# Designing a minibinder against thymidylate kinase

The target is thymidylate kinase from the Patescibacteria group.

Target sequence: MKKGLFITFEGGEGAGKSIQVEILASHLHEQGYDVTVTREPGGTRIGEQIRTITHDPENVDLTPVTEAYLMAAARAQHVEQIIFPSLENGKIVVCDRYVYSSIAYQGYGRQLGGEKIQKLNDLAINGAIPDLVFFLDVPVETGQKRRRTAIKVKDRLDLQQKEFYARVHEGYRQLAKKYADLFVVVDGTQSIESVALKVWDVVKSRLDKAAKPDVQGEY

Starting binder: MLLFIIRLADEMAAENPGATMDDLLELFRLRKRIFRENPDPAIARRKIQEGYEQFKRDFEERMRQ

The two are predicted to dock like this:
């Protein structure tokens, strides 16, 4: 199926995902790897249009179930147009959010049920399973302080109640337990450098194993 | 160079408690734009230093408002 490596970053708002995605991608590029940097929802022309609908604060009548379907639709487009082609061309994909964000936000945050949201997304992900998921774990209060809420125009997801964000955070904690062999939990309250070093150590170890010739080990 | 920018972002965050993660991310985007516009490494390095100083002044001025 794939020749590349599929890496995703997860966490609440203010966890530092975008910074760490940028750092990891820059580091990989310096090491000579071909890297696709992307995000969800979005990452494609169609996906960015869907993101506009889900994030427009005037869409007060957008229901939780509709939100979940729109996220899955954006993901389906993104997987087919960006993720799979990149992986089949031997690229490393570094993605800001993936299906685990839908489980955390729609499954737990909107209280639609984590297993329901996972099943809703089965067709969208179409077998595109990350090799590594970095969960940047910060307390809800820390993440809220780190957002640009005072300077940046708040989108629809920025306007939620505290209880919503607490459920999202719990959702990520539950996912990290359920997928312990896939999730790498990183203390996102550490410095940018400390988090970046932890992320790099894990990614480098994975890349070093992949670069080793497997001829002797297989037969 | 990447480690230098990471440490500058941590320094800005420590000195400016009101800075958000999006504010700090713009430092990394500035670096990418400057390298794209200035292929000569010596010129790019100088412009990055100047750009970070300007970014820092603009950010601090915004926080005073």
């Amino acid at each position: 199926m794939k020749k590349g490596l599929f890496i995703t970053f997860e966490g609440g708002e203010g966890a530092g995902k975008s910074i760490q995605v940028e750092i990891l991608a820059s580091h990989l590029h310096e090491q000579g790897y071909d890297v696709t940097v992307t995000r969800e929802p979005g990452g494609t022309r169609i996906g960015e249009q869907i993101r506009t609908i889900t994030h427009d604060p005037e869409n007060v009548d957008l229901t939780p179930v509709t939100e979940a379907y729109l996220m899955a639709a954006a993901r389906a487009q993104h997987v087919e147009q960006i993720i799979f082609p990149s992986l089949e061309n031997g690229k490393i994909v570094v993605c800001d959010r993936y299906v685990y964000s839908s489980i955390a936000y729609q499954g737990y945050g909107r209280q639609l049920g984590g297993e329901k949201i996972q099943k809703l997304n089965d067709l969208a992900i179409n077998g595109a399973i990350p090799d590594l998921v970095f969960f940047l774990d910060v307390p809800v209060e820390t993440g809220q302080k780190r957002r640009r809420t005072a300077i940046k125009v708040k989108d629809r997801l920025d306007l939620q109640q505290k209880e919503f964000y607490a459920r999202v955070h719990e959702g990520y904690r539950q996912l990290a337990k359920k997928y312990a062999d896939l999730f790498v939990v990183v203390d996102g309250t550490q410095s940018i450098e400390s988090v970046a070093l932890k992320v790099w150590d894990v990614v480098k170890s994975r890349l070093d194993k992949a670069a080793k010739p497997d001829v002797q080990g297989e037969y | 160079m990447l480690l230098f920018i990471i440490r500058l972002a941590d320094e800005m965050a420590a000195e400016n408690p009101g800075a958000t993660m999006d504010d700090l991310l713009e430092l990394f985007r500035l670096r990418k734009r400057i390298f794209r516009e200035n292929p000569d490494p010596a010129i790019a390095r100088r412009k990055i230093q100047e750009g970070y100083e300007q970014f820092k002044r603009d950010f601090e001025e915004r926080m005073r408002q």

Every structure and every change in binding below comes from computation, and none has been measured.

## 1. M21F and L24G

After M21F and L24G, the binder is predicted to lose a great deal of affinity relative to the starting design, our first incumbent.

Both positions are on the binder's second helix. Met21 nestles against the target's Gly14, Gly16, Ile19 and Arg146, and forms a backbone-to-backbone hydrogen bond with Arg146, while Leu24 only grazes the target's Ile19 and Ile192. The mutant cannot be placed reliably on the target. A rigid ring may fit poorly where flexible methionine lay, and glycine may loosen the helix, but we cannot separate the two effects.

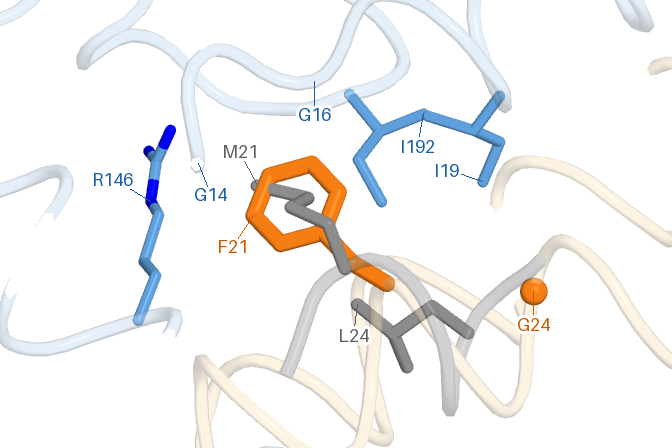
M21F and L24G near target residues Gly14, Gly16, Ile19, Arg146 and Ile192, with old side chains in gray, new ones in orange and the target's residues in blue. Dashes in these pictures mark polar contacts in a single prediction; the text follows the consensus of the predictions, so the two can differ.

## 2. F28L

The F28L mutant's affinity is estimated to be far lower than the incumbent's.

Phe28, on the binder's second helix, rests against Ile19, Glu22 and Ile23 of a target helix. With leucine there, no dependable binding geometry emerges. Leucine is still hydrophobic, so greasiness alone seems insufficient: the broad, flat ring probably covers the isoleucines in a way a smaller, branched side chain cannot.

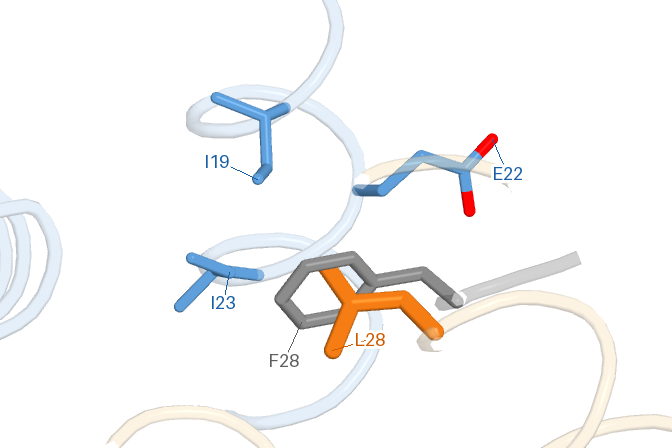
F28L beside the target's Ile19, Glu22 and Ile23.

## 3. K32N

With K32N, predicted binding stays about where it is.

The binder's Lys32, further along the second helix, lies against the target's Glu22 and forms a salt bridge with it. In the mutant the binder shifts. Asn32 hydrogen-bonds to Glu22 and to the backbone of Glu22 and Ser26, and touches the target's Ala25, Ser26 and His29. The binder's Arg29 takes up a salt bridge with Glu22, while Leu3, Thr20 and Met21 give up some contacts and Met21 finds the target's Ile192. Gains and losses appear to cancel, and the incumbent keeps its lysine.

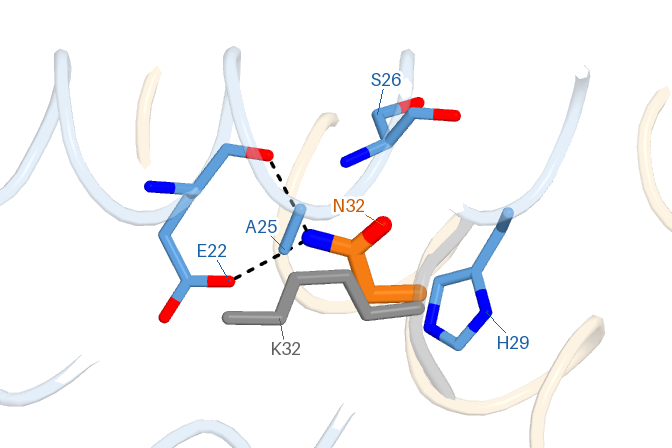
K32N with the target's Glu22, Ala25, Ser26 and His29, the old binder laid onto the new pose.

## 4. D23W

Modelling D23W suggests poorer binding than the incumbent's.

Asp23, early in the binder's second helix, has no lasting contact with the target, yet the tryptophan mutant's placement is uncertain. Lost contacts cannot explain this. Acidic residues often stabilize the start of a helix, so a bulky aromatic may cost that help or simply get in the way.

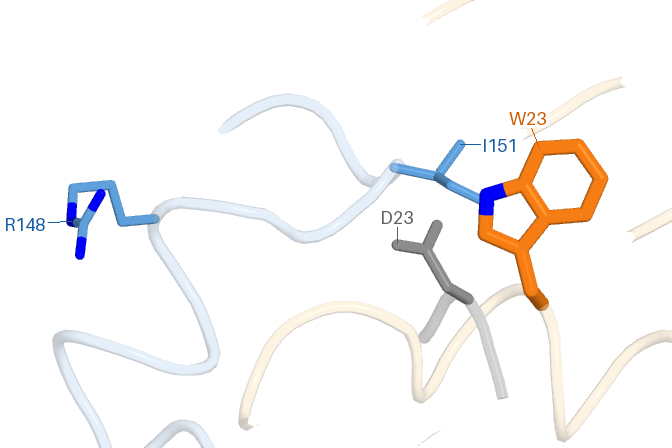
D23W with the target's Arg148 and Ile151.

## 5. D10S

The D10S mutant is expected to bind far less strongly than the incumbent.

Asp10, on the binder's first helix, sits against the target's Ser191 and Ile192 and hydrogen-bonds to the backbone of Ile192 and Glu193. Being close to the negative Glu193 might look like a liability, but a carboxylate is well suited to the exposed backbone NH groups at the start of a helix. Serine is shorter and neutral, probably unable to fill that role, and the mutant finds no convincing position on the target.

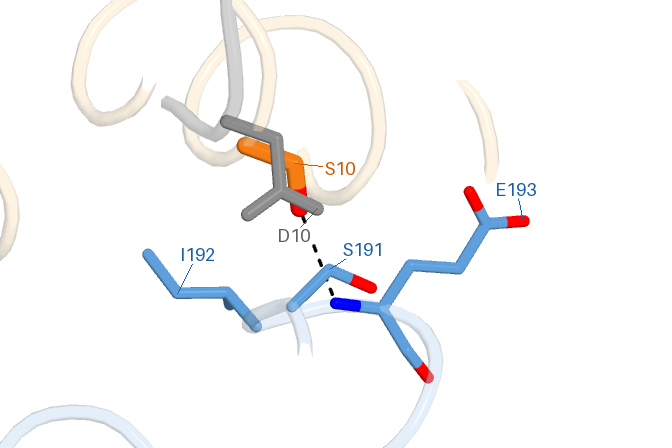
D10S beside the target's Ser191, Ile192 and Glu193.

## 6. D22Q

The D22Q mutant binds about as tightly as the incumbent, according to the prediction.

Asp22, on the binder's second helix, forms a salt bridge with the target's Lys152. Neutral Gln22 gives this up and makes no regular contact in its place. The pairing apparently contributes little, as is common for salt bridges exposed to water. The incumbent stays.

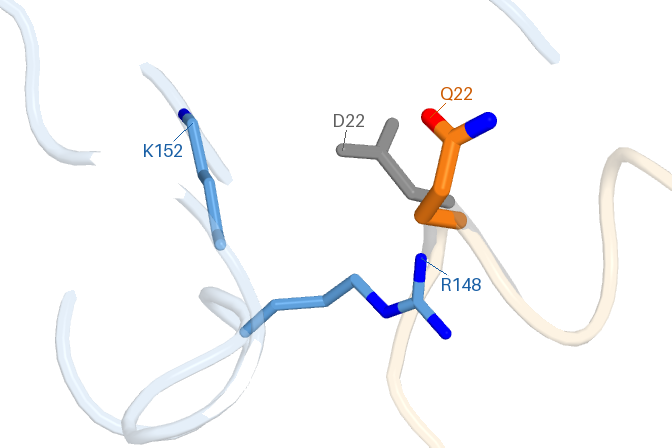
D22Q with the target's Arg148 and Lys152.

## 7. L2A

After L2A, the binder shows a computed loss of affinity relative to the incumbent.

Leu2, at the start of the binder's first helix, leans on the target's Ser26, His27 and Glu30. The alanine mutant has no well-defined docking position. Even polar residues offer carbon surfaces to lean on, and a lone methyl group is probably too short to reach them.

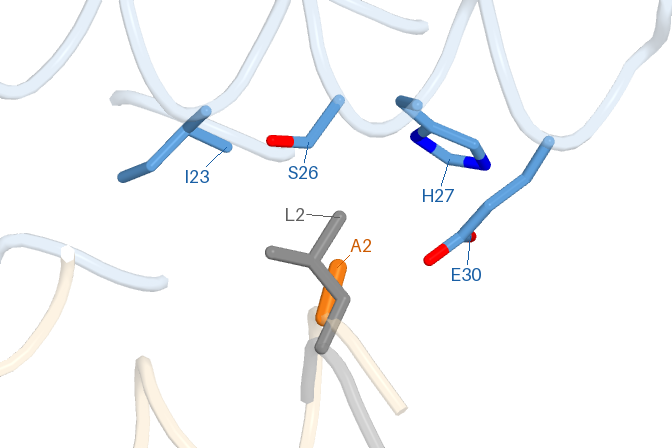
L2A near the target's Ile23, Ser26, His27 and Glu30.

## 8. D23E and F28N

With D23E and F28N together, affinity is estimated to be much lower than the incumbent's.

On the binder's second helix, D23E lengthens an acidic side chain that does not hold on to the target, while F28N swaps the ring covering the target's Ile19, Glu22 and Ile23 for a small polar amide. The resulting complex is too uncertain to interpret. Given F28L, losing the ring is the likelier cause, though neither replacement is tested alone.

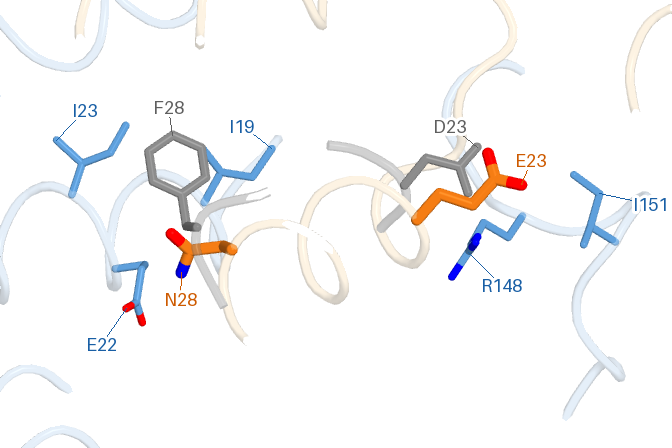
F28N and D23E with the target's Ile19, Glu22, Ile23, Arg148 and Ile151, the mutant laid onto the earlier design's pose.

## 9. F28W

What F28W does to predicted binding is lower it.

Tryptophan keeps an aromatic ring at the binder position facing the target's Ile19, Glu22 and Ile23, but again no trustworthy arrangement appears. The penalty is milder than with leucine, which suggests that a flat aromatic face helps and that phenylalanine's size suits this patch best.

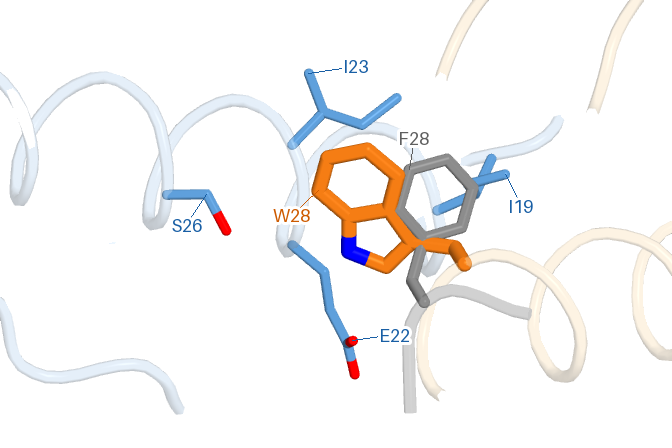
F28W beside the target's Ile19, Glu22, Ile23 and Ser26.

## 10. I43T

Modelling I43T suggests better binding, and this mutant becomes the incumbent.

Position 43 is on the binder's third helix, and neither isoleucine nor threonine engages the target there. The contacts do not explain the gain. A smaller, more polar residue may suit the binder's own fold or surface, but that is a guess.

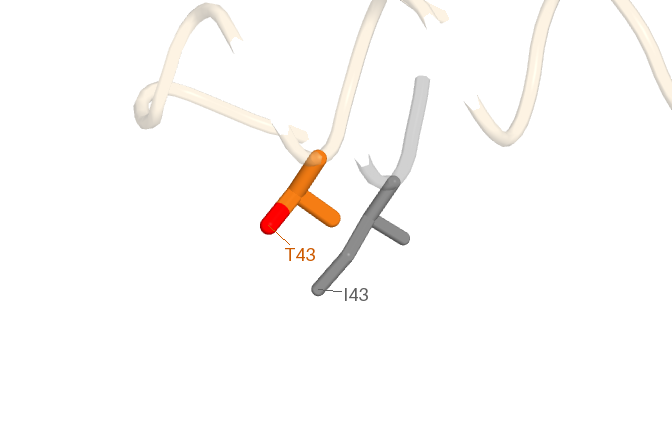
I43T, with no target residue close enough to be drawn.

## 11. E11K and N16H

The mutant adding E11K and N16H seems, in the model, to bind more strongly than the incumbent. Both replacements are carried forward alongside I43T.

Position 11 is on the binder's first helix and position 16 in the loop after it. Neither makes persistent contact with the target before or after. Elsewhere, the binder's Met21 regains a contact with the target's Gly14 that the starting design also has. The benefit looks indirect and cannot be assigned to either replacement.

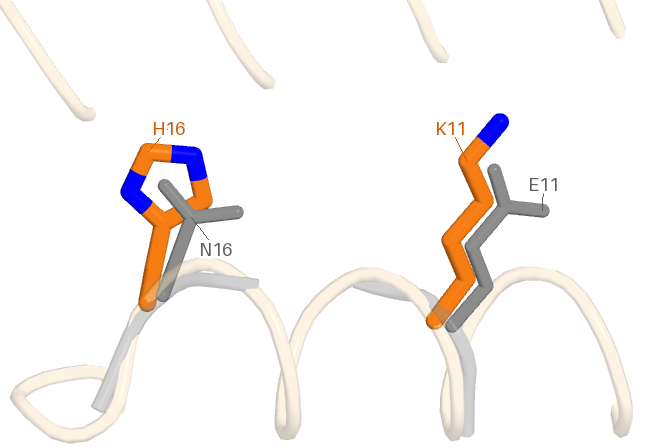
E11K and N16H, with no target residue near enough to be drawn.

## 12. L2F

The L2F mutant is predicted to bind far less tightly than the incumbent.

Where the binder's Leu2 meets the target's Ser26, His27 and Glu30, Phe2 leaves that patch and touches Ile23 instead. The ring apparently cannot settle where leucine does. Together with L2A, this points to a site that prefers a medium-sized aliphatic side chain.

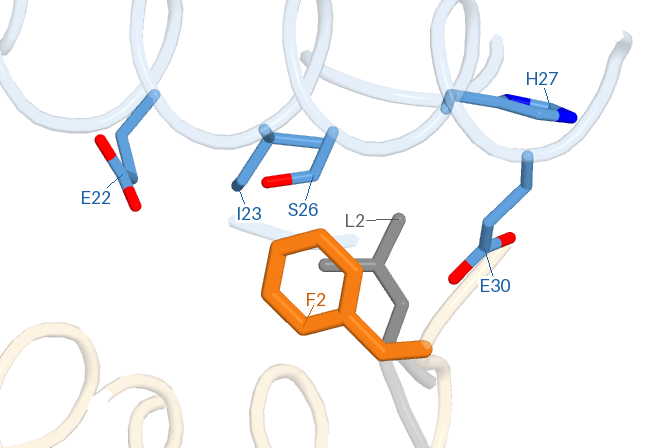
L2F among the target's Glu22, Ile23, Ser26, His27 and Glu30.

## 13. R31L

After R31L, the binder is expected to gain a great deal of affinity, and the mutant takes over as the incumbent.

Arg31, on the binder's second helix, forms a salt bridge with the target's Glu30, whereas Leu31 has no sustained contact with the target. Its neighbors do gain: the binder's Arg29 now lies against the target's Glu22 and forms a salt bridge with it, and Lys32 hydrogen-bonds to the target's Ser26. Leucine may steady the helix or let it seat better. A salt bridge can evidently be worth giving up.

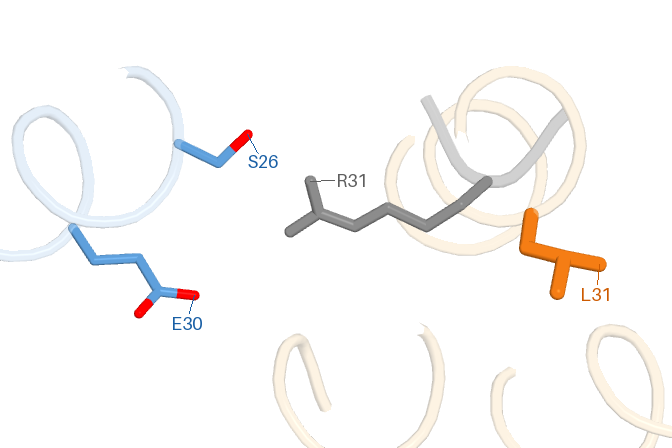
R31L with the target's Ser26 and Glu30.

## 14. R29N

The R29N mutant's estimated affinity is close to the incumbent's.

The binder's Arg29 loses its new salt bridge with the target's Glu22, which the shorter Asn29 only brushes. Perhaps the binder's Lys32 is partner enough for that glutamate. This also suggests that the Arg29 bridge is not the main source of the gain from R31L. The incumbent keeps Arg29.

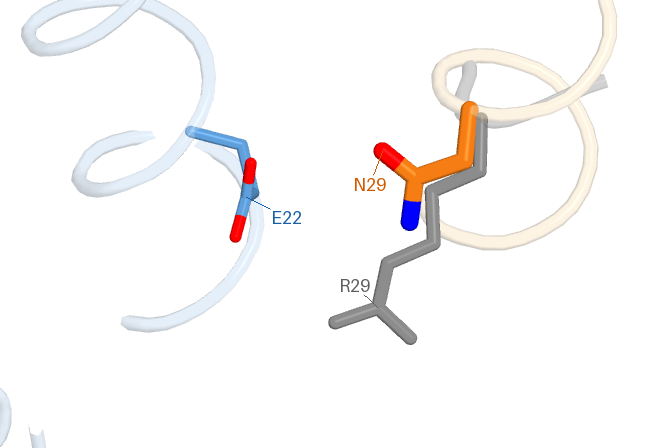
R29N beside the target's Glu22.

## 15. D10N

With D10N, computed binding drops sharply below the incumbent's.

The binder's Asn10 keeps the hydrogen bond to the backbone of the target's Ile192, but loses the one to Glu193 and the close fit against Ser191 and Ile192. Other contacts go too: binder Ile6 with target Ile192, Thr20 with Arg148, and Arg29 with Glu22. Asparagine is nearly aspartate's shape and removes the like-charge clash with Glu193, so this result and D10S both imply that the carboxylate itself matters.

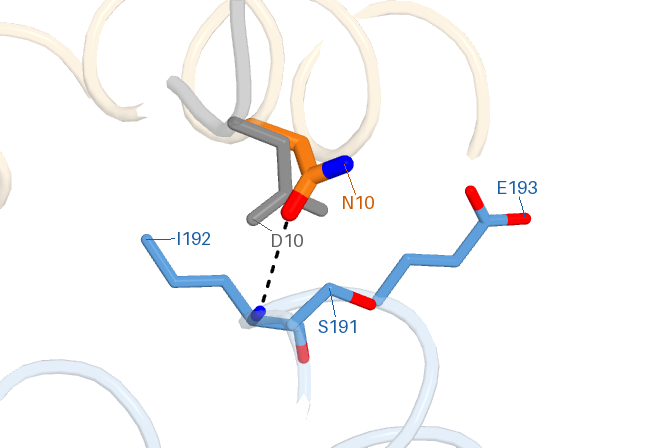
D10N beside the target's Ser191, Ile192 and Glu193.

## 16. R7H and R29Y

Modelling R7H with R29Y suggests poorer binding, so the incumbent stands.

Arg7, on the binder's first helix, lies along the target's Glu193 and forms a salt bridge with it. His7 does neither, and the binder's Leu3 also loses touch with Glu193. On the second helix, Tyr29 stays against the target's Glu22, trading a salt bridge for a hydrogen bond. Since position 29 tolerates asparagine, R7H is the likelier culprit, although it is not tested alone.

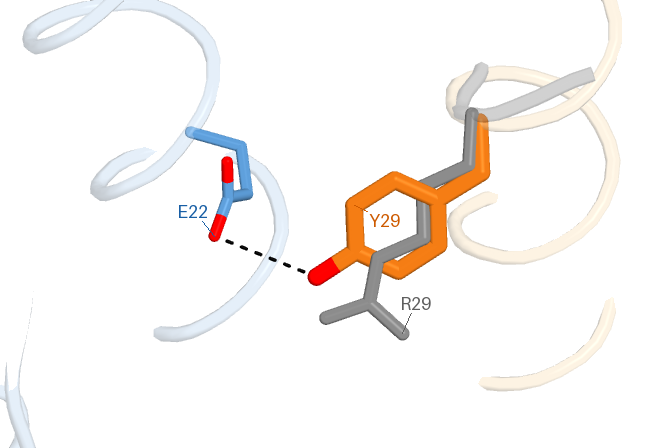
R29Y beside the target's Glu22.

## The final design

The best design carries E11K, N16H, R31L and I43T. It is predicted to bind far better than the starting design, with a confidently modelled interface.

Final binder: MLLFIIRLADKMAAEHPGATMDDLLELFRLLKRIFRENPDPATARRKIQEGYEQFKRDFEERMRQ

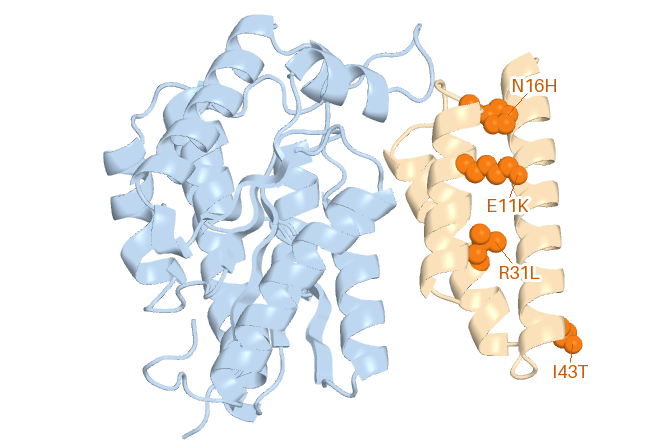
The whole final complex, with the target in pale blue, the binder in pale orange and side chains that differ from the start as orange spheres.

## What this target wants

The predictions favor a binder with phenylalanine at position 28, covering the target's Ile19 and Ile23, and leucine at position 2, against the target's Ser26, His27 and Glu30. Both smaller and larger replacements fare worse at each. They also favor aspartate at position 10 to meet the backbone of the target's Ile192 and Glu193, where serine and asparagine are costly.

With less certainty, because they are changed only in pairs, the binder's Arg7, Met21 and Leu24 look worth keeping: a long positive side chain for the target's Glu193, a flexible one beside Gly14 and Arg146, and a hydrophobic one against Ile192. The binder's Ile6 and Leu25 add hydrophobic contact but are untested.

The salt bridges from binder positions 22, 29 and 32 each appear dispensable, while tryptophan at 23 is best avoided. Every replacement carried forward ends up without regular target contact, so the predictions favor preserving the central contacts and tuning the residues around them, above all with leucine in place of arginine at position 31.